Biochemist: The target is the DUF7716 domain-containing protein from Vibrio nigripulchritudo.

Target sequence: MYLPKKNKLTFSDLSKIIIESNDLNLGTFCIYTTNSDVIISERTDVYIDDYPTGDEEGEDLFSDFVIEHNLELLYYGDQFVDVINNLRAQNVPLTIENIIIAANFWLENDNFFTFSG

Starting binder sequence: MKVILESEEVEEVFEAKDLEEVLSLLREFMKKHPSPHYRVTIIVGGEEIVAKSQPAPNPLMRLRRLLHIVKRKFKRWLRRQ

Structure prediction before any mutation:
Amino acid sequence: MYLPKKNKLTFSDLSKIIIESNDLNLGTFCIYTTNSDVIISERTDVYIDDYPTGDEEGEDLFSDFVIEHNLELLYYGDQFVDVINNLRAQNVPLTIENIIIAANFWLENDNFFTFSG
Amino acid sequence: MKVILESEEVEEVFEAKDLEEVLSLLREFMKKHPSPHYRVTIIVGGEEIVAKSQPAPNPLMRLRRLLHIVKRKFKRWLRRQ
Repeated sequence: MYLPKKNKLTFSDLSKIIIESNDLNLGTFCIYTTNSDVIISERTDVYIDDYPTGDEEGEDLFSDFVIEHNLELLYYGDQFVDVINNLRAQNVPLTIENIIIAANFWLENDNFFTFSG
Repeated sequence: MKVILESEEVEEVFEAKDLEEVLSLLREFMKKHPSPHYRVTIIVGGEEIVAKSQPAPNPLMRLRRLLHIVKRKFKRWLRRQ
């Protein structure tokens, strides 16, 4: 599945693309939003763009698109892949609702959410 | 504000006047104490902001990711004040 870079998506749209894809390489891009301290919902606006380059001090150097649109990094792509793969390992349904729960938990706690069945 | 930096075997406590000093201290701490795991605790305004390192393919990416987490959580705290 090809991800639509530099296009406004809802988090629900992004989740549907991930659910429908068996072989999505999320580690090659990042997820951006207008306000990185948001609590993610189905309607949260997100953008997909390239991984930022970095300097030797560990600072991200963002693309012109990210800068021009005043976007903030929400997830490195491989961080989000880790969240999704953790859900798969728990044998819970990959629904939009479950993805939102796991994504918000990870942003708040820097750890994976464990569903209690 | 008070900053507690931890690796698996080392804990160091600092005072920092702003976020930039916190980030500078973290860079130096991670350089001085290579580890697969870190925790940053910022005590400010009677609250705790906690950030934990994530798995990363190399030390530079581990640094970038942890710096990002610290920045994001601190920014969120500021907006809530």

Structural biologist: Every structure and outcome here is a computed prediction, not a laboratory measurement.

Biochemist: The first step is R72E, in the binder's second helix. What happens?

Structural biologist: It is predicted to weaken binding, so the starting design remains the running best. The arginine rests against the target's S36 and L107 and hydrogen-bonds to the L107 backbone. With glutamate, the binder has no reliable placement. The target is acidic here, so a negative charge is probably unwelcome.

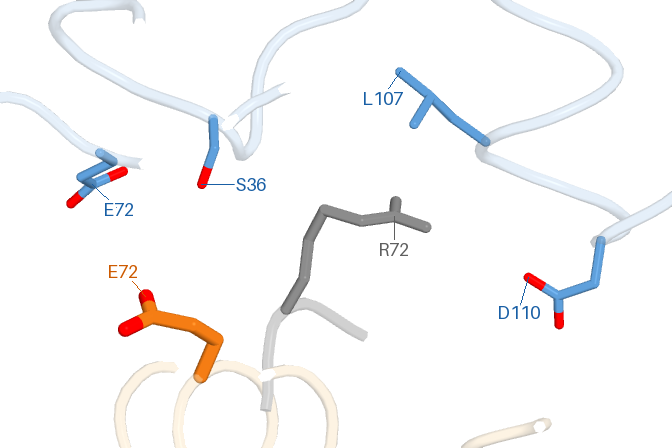
R72E near the target's S36, L107 and D110, with the old side chain gray, the new one orange and target residues blue. Dashes in these pictures mark polar contacts in a single prediction; the discussion ignores those that don't recur across predictions.

Biochemist: What about K52N/K71H?

Structural biologist: The pair scores level with the running best and is not kept. In strand 4, binder position 52 hydrogen-bonds to the target's D110 through its own backbone, which asparagine does too. In helix 2, histidine gives up the lysine's salt bridge to the target's E59, with no evident net cost.

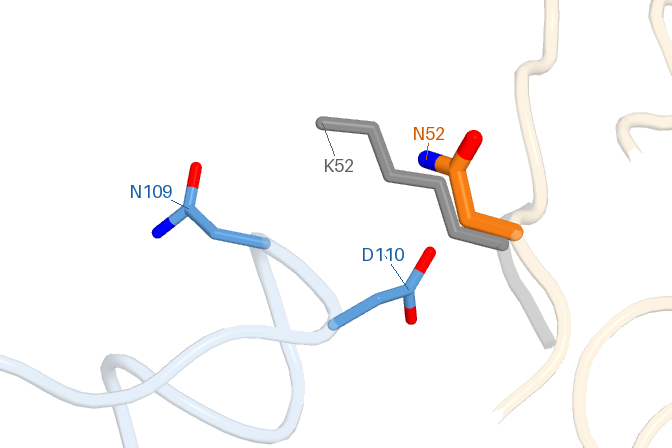
K52N beside the target's N109 and D110.

Biochemist: And K75R, further along helix 2?

Structural biologist: Predicted binding is essentially unchanged, and lysine stays. It forms a salt bridge with the target's E72, whereas arginine finds no lasting partner, so that bridge seems to contribute little.

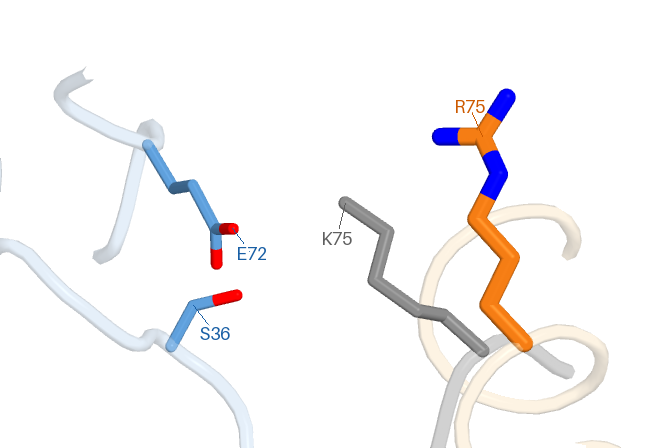
K75R with the target's S36 and E72.

Biochemist: How does R64D/R80H fare?

Structural biologist: It scores below the running best. The binder's R64 pairs with the target's D60, hydrogen-bonds to the P52 backbone and lies against G58, while binder R80, on the same helix, has no stable contact. The variant cannot be placed with confidence. I suspect repulsion between aspartate and D60, though the two substitutions are not separated.

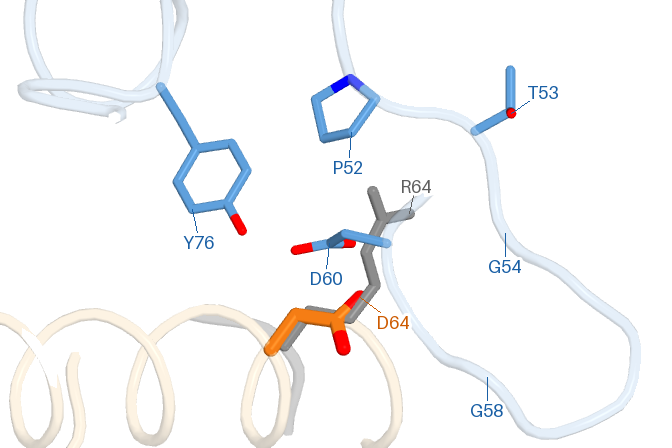
R64D among the target's P52, G58 and D60.

Biochemist: What does L63T/R72K do?

Structural biologist: Binding is predicted to weaken. The binder's L63, in helix 2, only grazes the target's E57 and G58, and the variant's docking is too uncertain to show new contacts. Lysine preserves the charge at binder position 72, so arginine's reach and hydrogen bonding may matter, but the threonine could also be responsible.

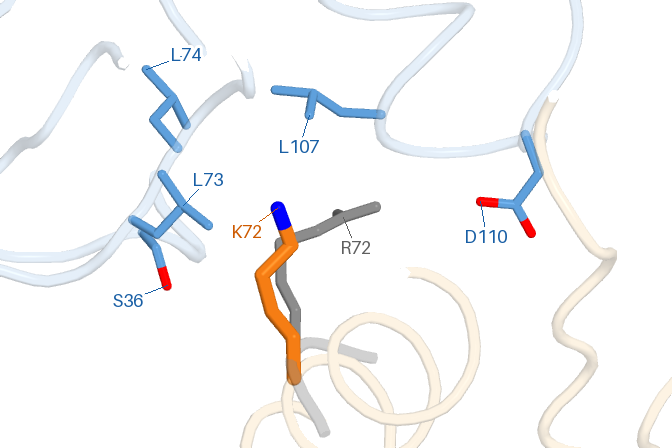
R72K near the target's S36, L107 and D110.

Biochemist: Next is Q54E/R65K, in a binder loop and helix 2.

Structural biologist: That scores about the same and is set aside. Glutamate keeps the glutamine's hydrogen bond to the target's Q79 and its contact with W106. Lysine, like arginine, lies on the target's Y76 and pairs with D78. Both replacements appear to do much the same job as before.

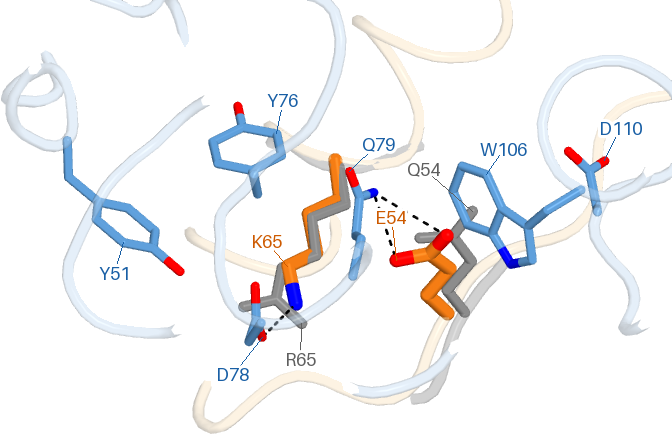
Q54E/R65K with the target's Y76, D78, Q79 and W106.

Biochemist: And A51D/R64K?

Structural biologist: This pair is predicted to weaken binding, and no dependable arrangement of the complex emerges. The binder's A51, in strand 4, brushes the target's D110, so aspartate could bring like charges together. Lysine may also fail to reproduce the way binder R64 holds both a carboxylate and the target's backbone. Either could explain the result.

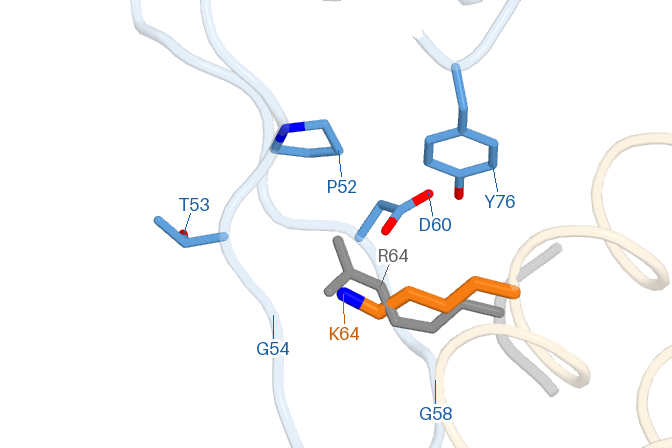
R64K among the target's P52, G58 and D60.

Biochemist: What comes of R72M/K73Y?

Structural biologist: It scores far below the running best. The binder's K73 bridges to the target's D110 and hydrogen-bonds to the E108 backbone, next to where binder R72 holds L107. The new contacts cannot be read reliably, but removing two neighbouring positive charges plausibly undermines the fit to this acidic patch.

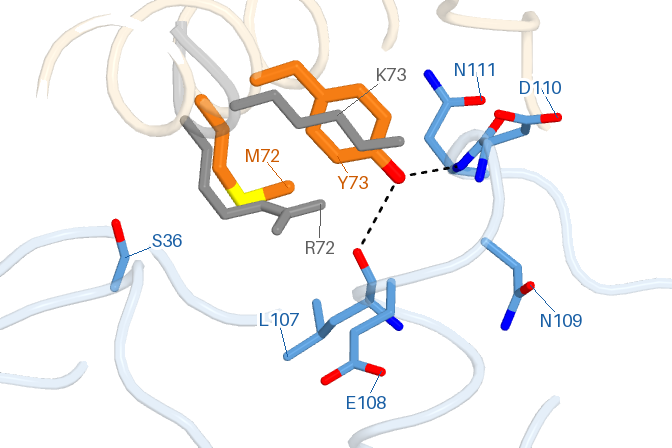
R72M/K73Y beside the target's L107, E108 and D110.

Biochemist: How about K75Q?

Structural biologist: It makes no real difference to predicted binding and is not adopted. Glutamine loses the salt bridge to the target's E72 and forms nothing stable instead. Together with K75R, this suggests that neither the bridge nor the charge is essential.

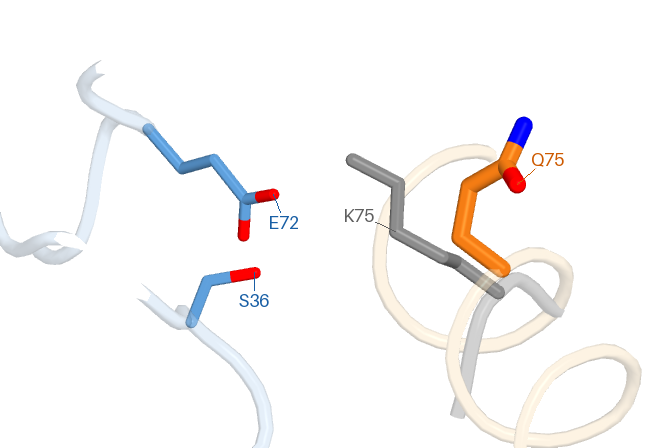
K75Q with the target's S36 and E72.

Biochemist: What happens with R65Y?

Structural biologist: It is predicted to strengthen binding greatly and becomes the running best. Tyrosine keeps the contact with the target's Y76, exchanges the D78 salt bridge for a hydrogen bond, and also rests against Q79. Meanwhile, the binder's Q54 releases the target's Q79 and bonds to the D110 backbone. A broad ring with a polar tip probably fits this surface better than flexible arginine or lysine.

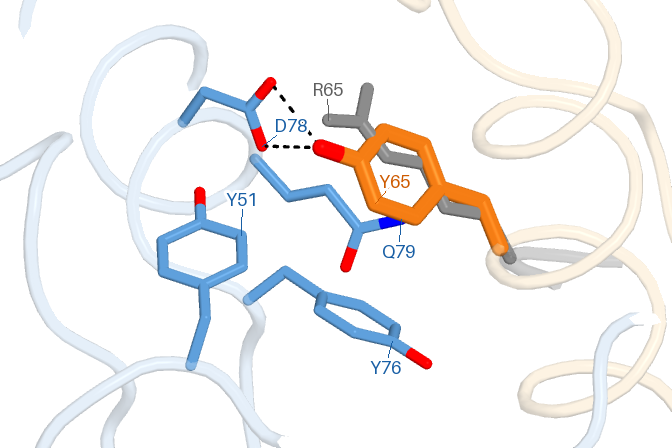
R65Y among the target's Y76, D78 and Q79.

Biochemist: With Y65 in the binder, what does V50I/Q54Y do?

Structural biologist: It scores below the running best. Binder position 50, in strand 4, only skims the target's D110 either way. The new tyrosine contacts the target's Q79, D82 and W106 and hydrogen-bonds to D82, but lacks the glutamine's hydrogen bonds to W106 and the D110 backbone. Those may be worth more, although the isoleucine's effect is not isolated.

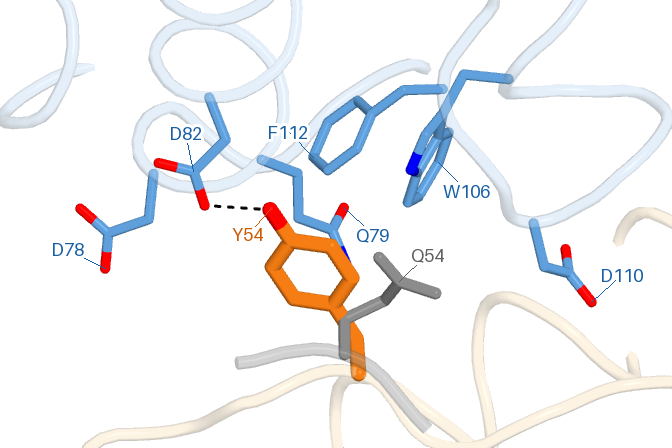
Q54Y near the target's Q79, D82, W106 and D110.

Biochemist: And K31H, in the binder's first helix?

Structural biologist: Predicted binding holds steady, so the running best stands. Histidine drops the lysine's salt bridge to the target's E57. Exposed ion pairs often add little because water competes for both charges, which may apply here.

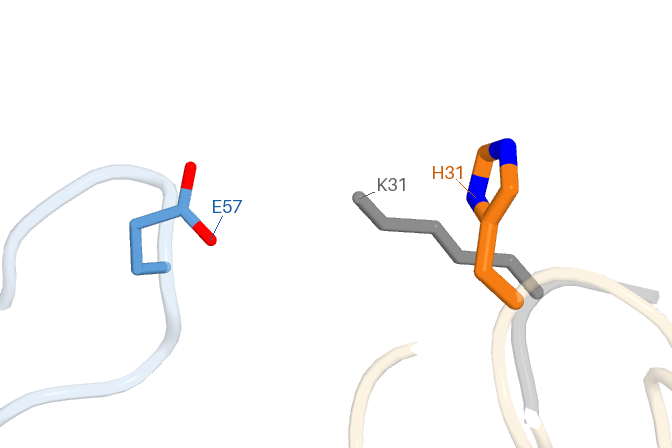
K31H beside the target's E57.

Biochemist: What about L67I/I69R, both in helix 2?

Structural biologist: The pair scores above the running best, and both substitutions are carried forward. Binder position 67 sits against the target's G58 before and after. At binder position 69, isoleucine merely touches the target's D110, whereas arginine forms a salt bridge with it, lies along W106 and L107, and hydrogen-bonds to their backbones. The binder's R72 also gains bonds to the target's backbone at S36 and V38, and binder R76 at D37. The new arginine looks the likelier cause, but it does not arrive alone.

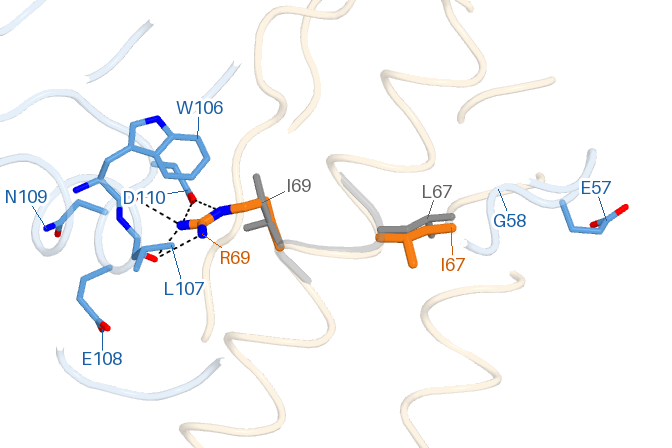
L67I/I69R with the target's G58, W106, L107 and D110.

Biochemist: How does R27K compare with that design?

Structural biologist: The two score alike, and arginine stays. From helix 1, lysine maintains the salt bridge to the target's E59 but loses the packing and backbone hydrogen bond at E57, which therefore seem dispensable.

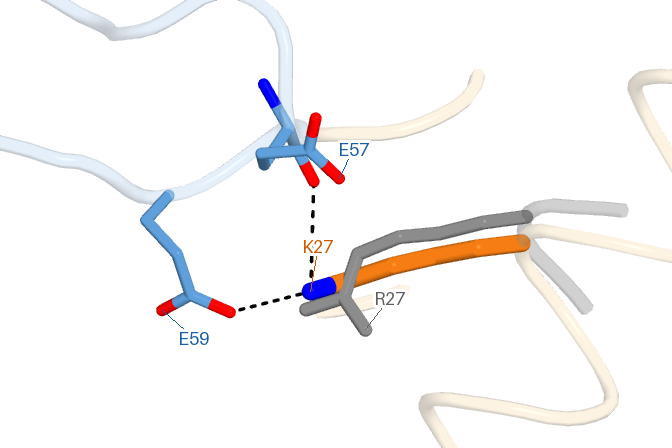
R27K near the target's E57 and E59.

Biochemist: And E28S, next door?

Structural biologist: Predicted binding hardly moves, and the substitution is left out. Neither glutamate nor serine makes a lasting contact with the target, which fits that indifference.

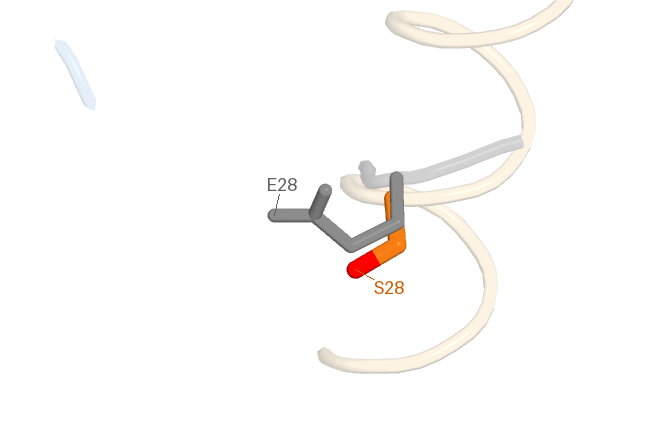
E28S, with no target residue close enough to be drawn.

Biochemist: What does Y65G/R69I give?

Structural biologist: It is predicted to weaken binding. Glycine only brushes the target's Y76 and Q79, without the ring's packing or its hydrogen bond to D78. Isoleucine touches the target's W106 and D110 but cannot supply the arginine's salt bridge or hydrogen bonds. Glycine may also destabilize the helix, and this step cannot apportion the loss.

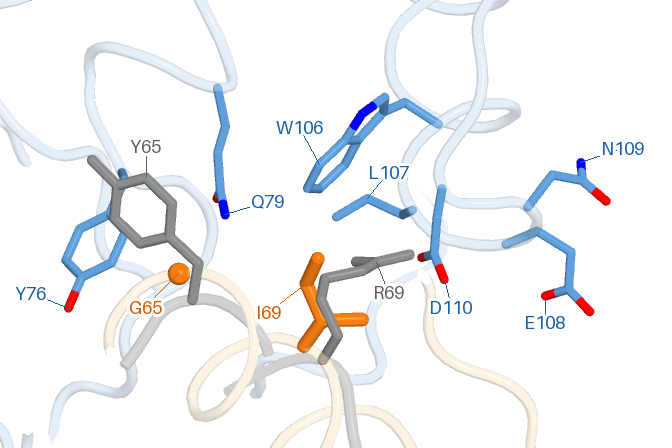
Y65G/R69I with the target's Y76, Q79, W106 and D110.

Biochemist: And R69E alone?

Structural biologist: That scores below the running best. Glutamate still meets the target's W106, but loses the backbone hydrogen bonds and puts a negative charge beside D110. The binder's R72 and R76 also lose their bonds to the target's backbone from S36 to V38. As a single substitution, it supports a preference for a positive hydrogen-bond donor here.

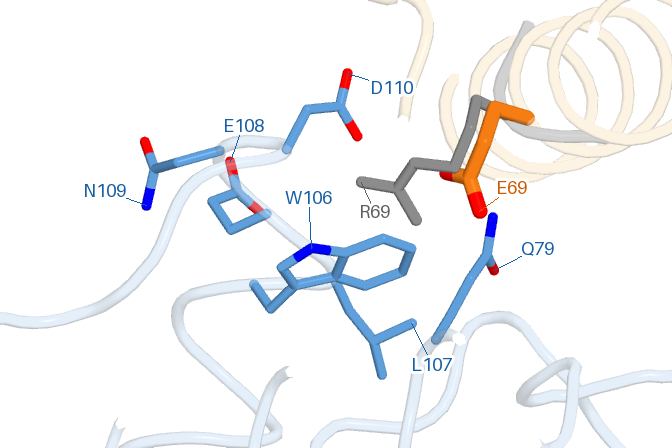
R69E beside the target's W106, L107 and D110.

Biochemist: What is the outcome of I4V/L63K?

Structural biologist: Binding is predicted to weaken, so neither is kept. Like leucine, the lysine lies against the target's G58, and it adds a hydrogen bond to the E56 backbone. Binder position 4, in strand 1, has no stable target contact in either form. The contacts do not explain this result.

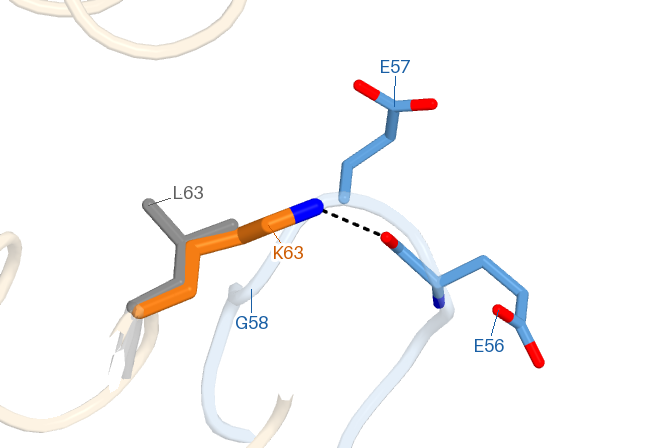
L63K near the target's E56, E57 and G58.

Biochemist: Which design is the best overall?

Structural biologist: The one carrying R65Y/L67I/I69R, which scores far above the start and has a confidently predicted interface.

Final binder sequence: MKVILESEEVEEVFEAKDLEEVLSLLREFMKKHPSPHYRVTIIVGGEEIVAKSQPAPNPLMRLRYLIHRVKRKFKRWLRRQ

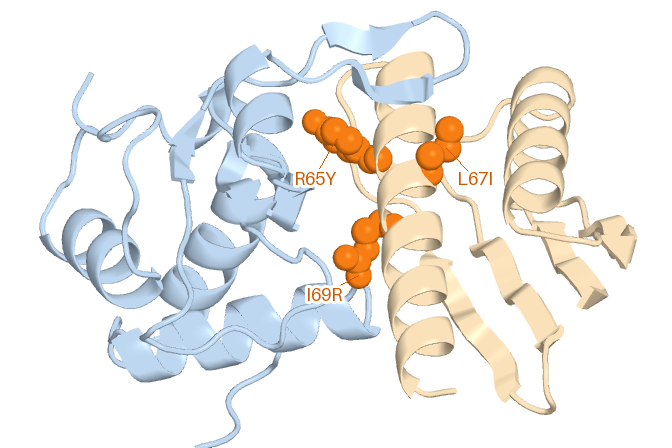
The whole final complex, with the target pale blue, the binder pale orange and the R65Y/L67I/I69R side chains as orange spheres.

Biochemist: So what does this target want from a binder?

Structural biologist: The predictions favor a positively charged helix that engages both the target's acidic side chains and its exposed backbone. On the binder, that means arginine at 64 for the target's D60 and P52, arginine at 69 for W106, L107 and D110, arginine at 72 for S36, V38, L107 and E108, and lysine at 73 for E108 and D110. The evidence for 64 and 73 comes only from paired substitutions.

Charge is not the whole story. The clearest predicted gain comes from tyrosine at binder position 65, lying against the target's Y76, D78 and Q79. Nearby, the binder's Q54 offers hydrogen bonds to the target's W106 and D110. The binder's M61 and H68 also sit on the target's Y51 and Y76, respectively, though neither is varied.

Binder positions 27, 28, 31, 52, 71 and 75 tolerate the substitutions tried, even where a salt bridge disappears. The predictions argue against acidic residues at 69 and 72, and probably at 64, and against removing the charges at 72 and 73 together. They also suggest caution in replacing the binder's L63, or in treating lysine as a stand-in for arginine at 64 and 72.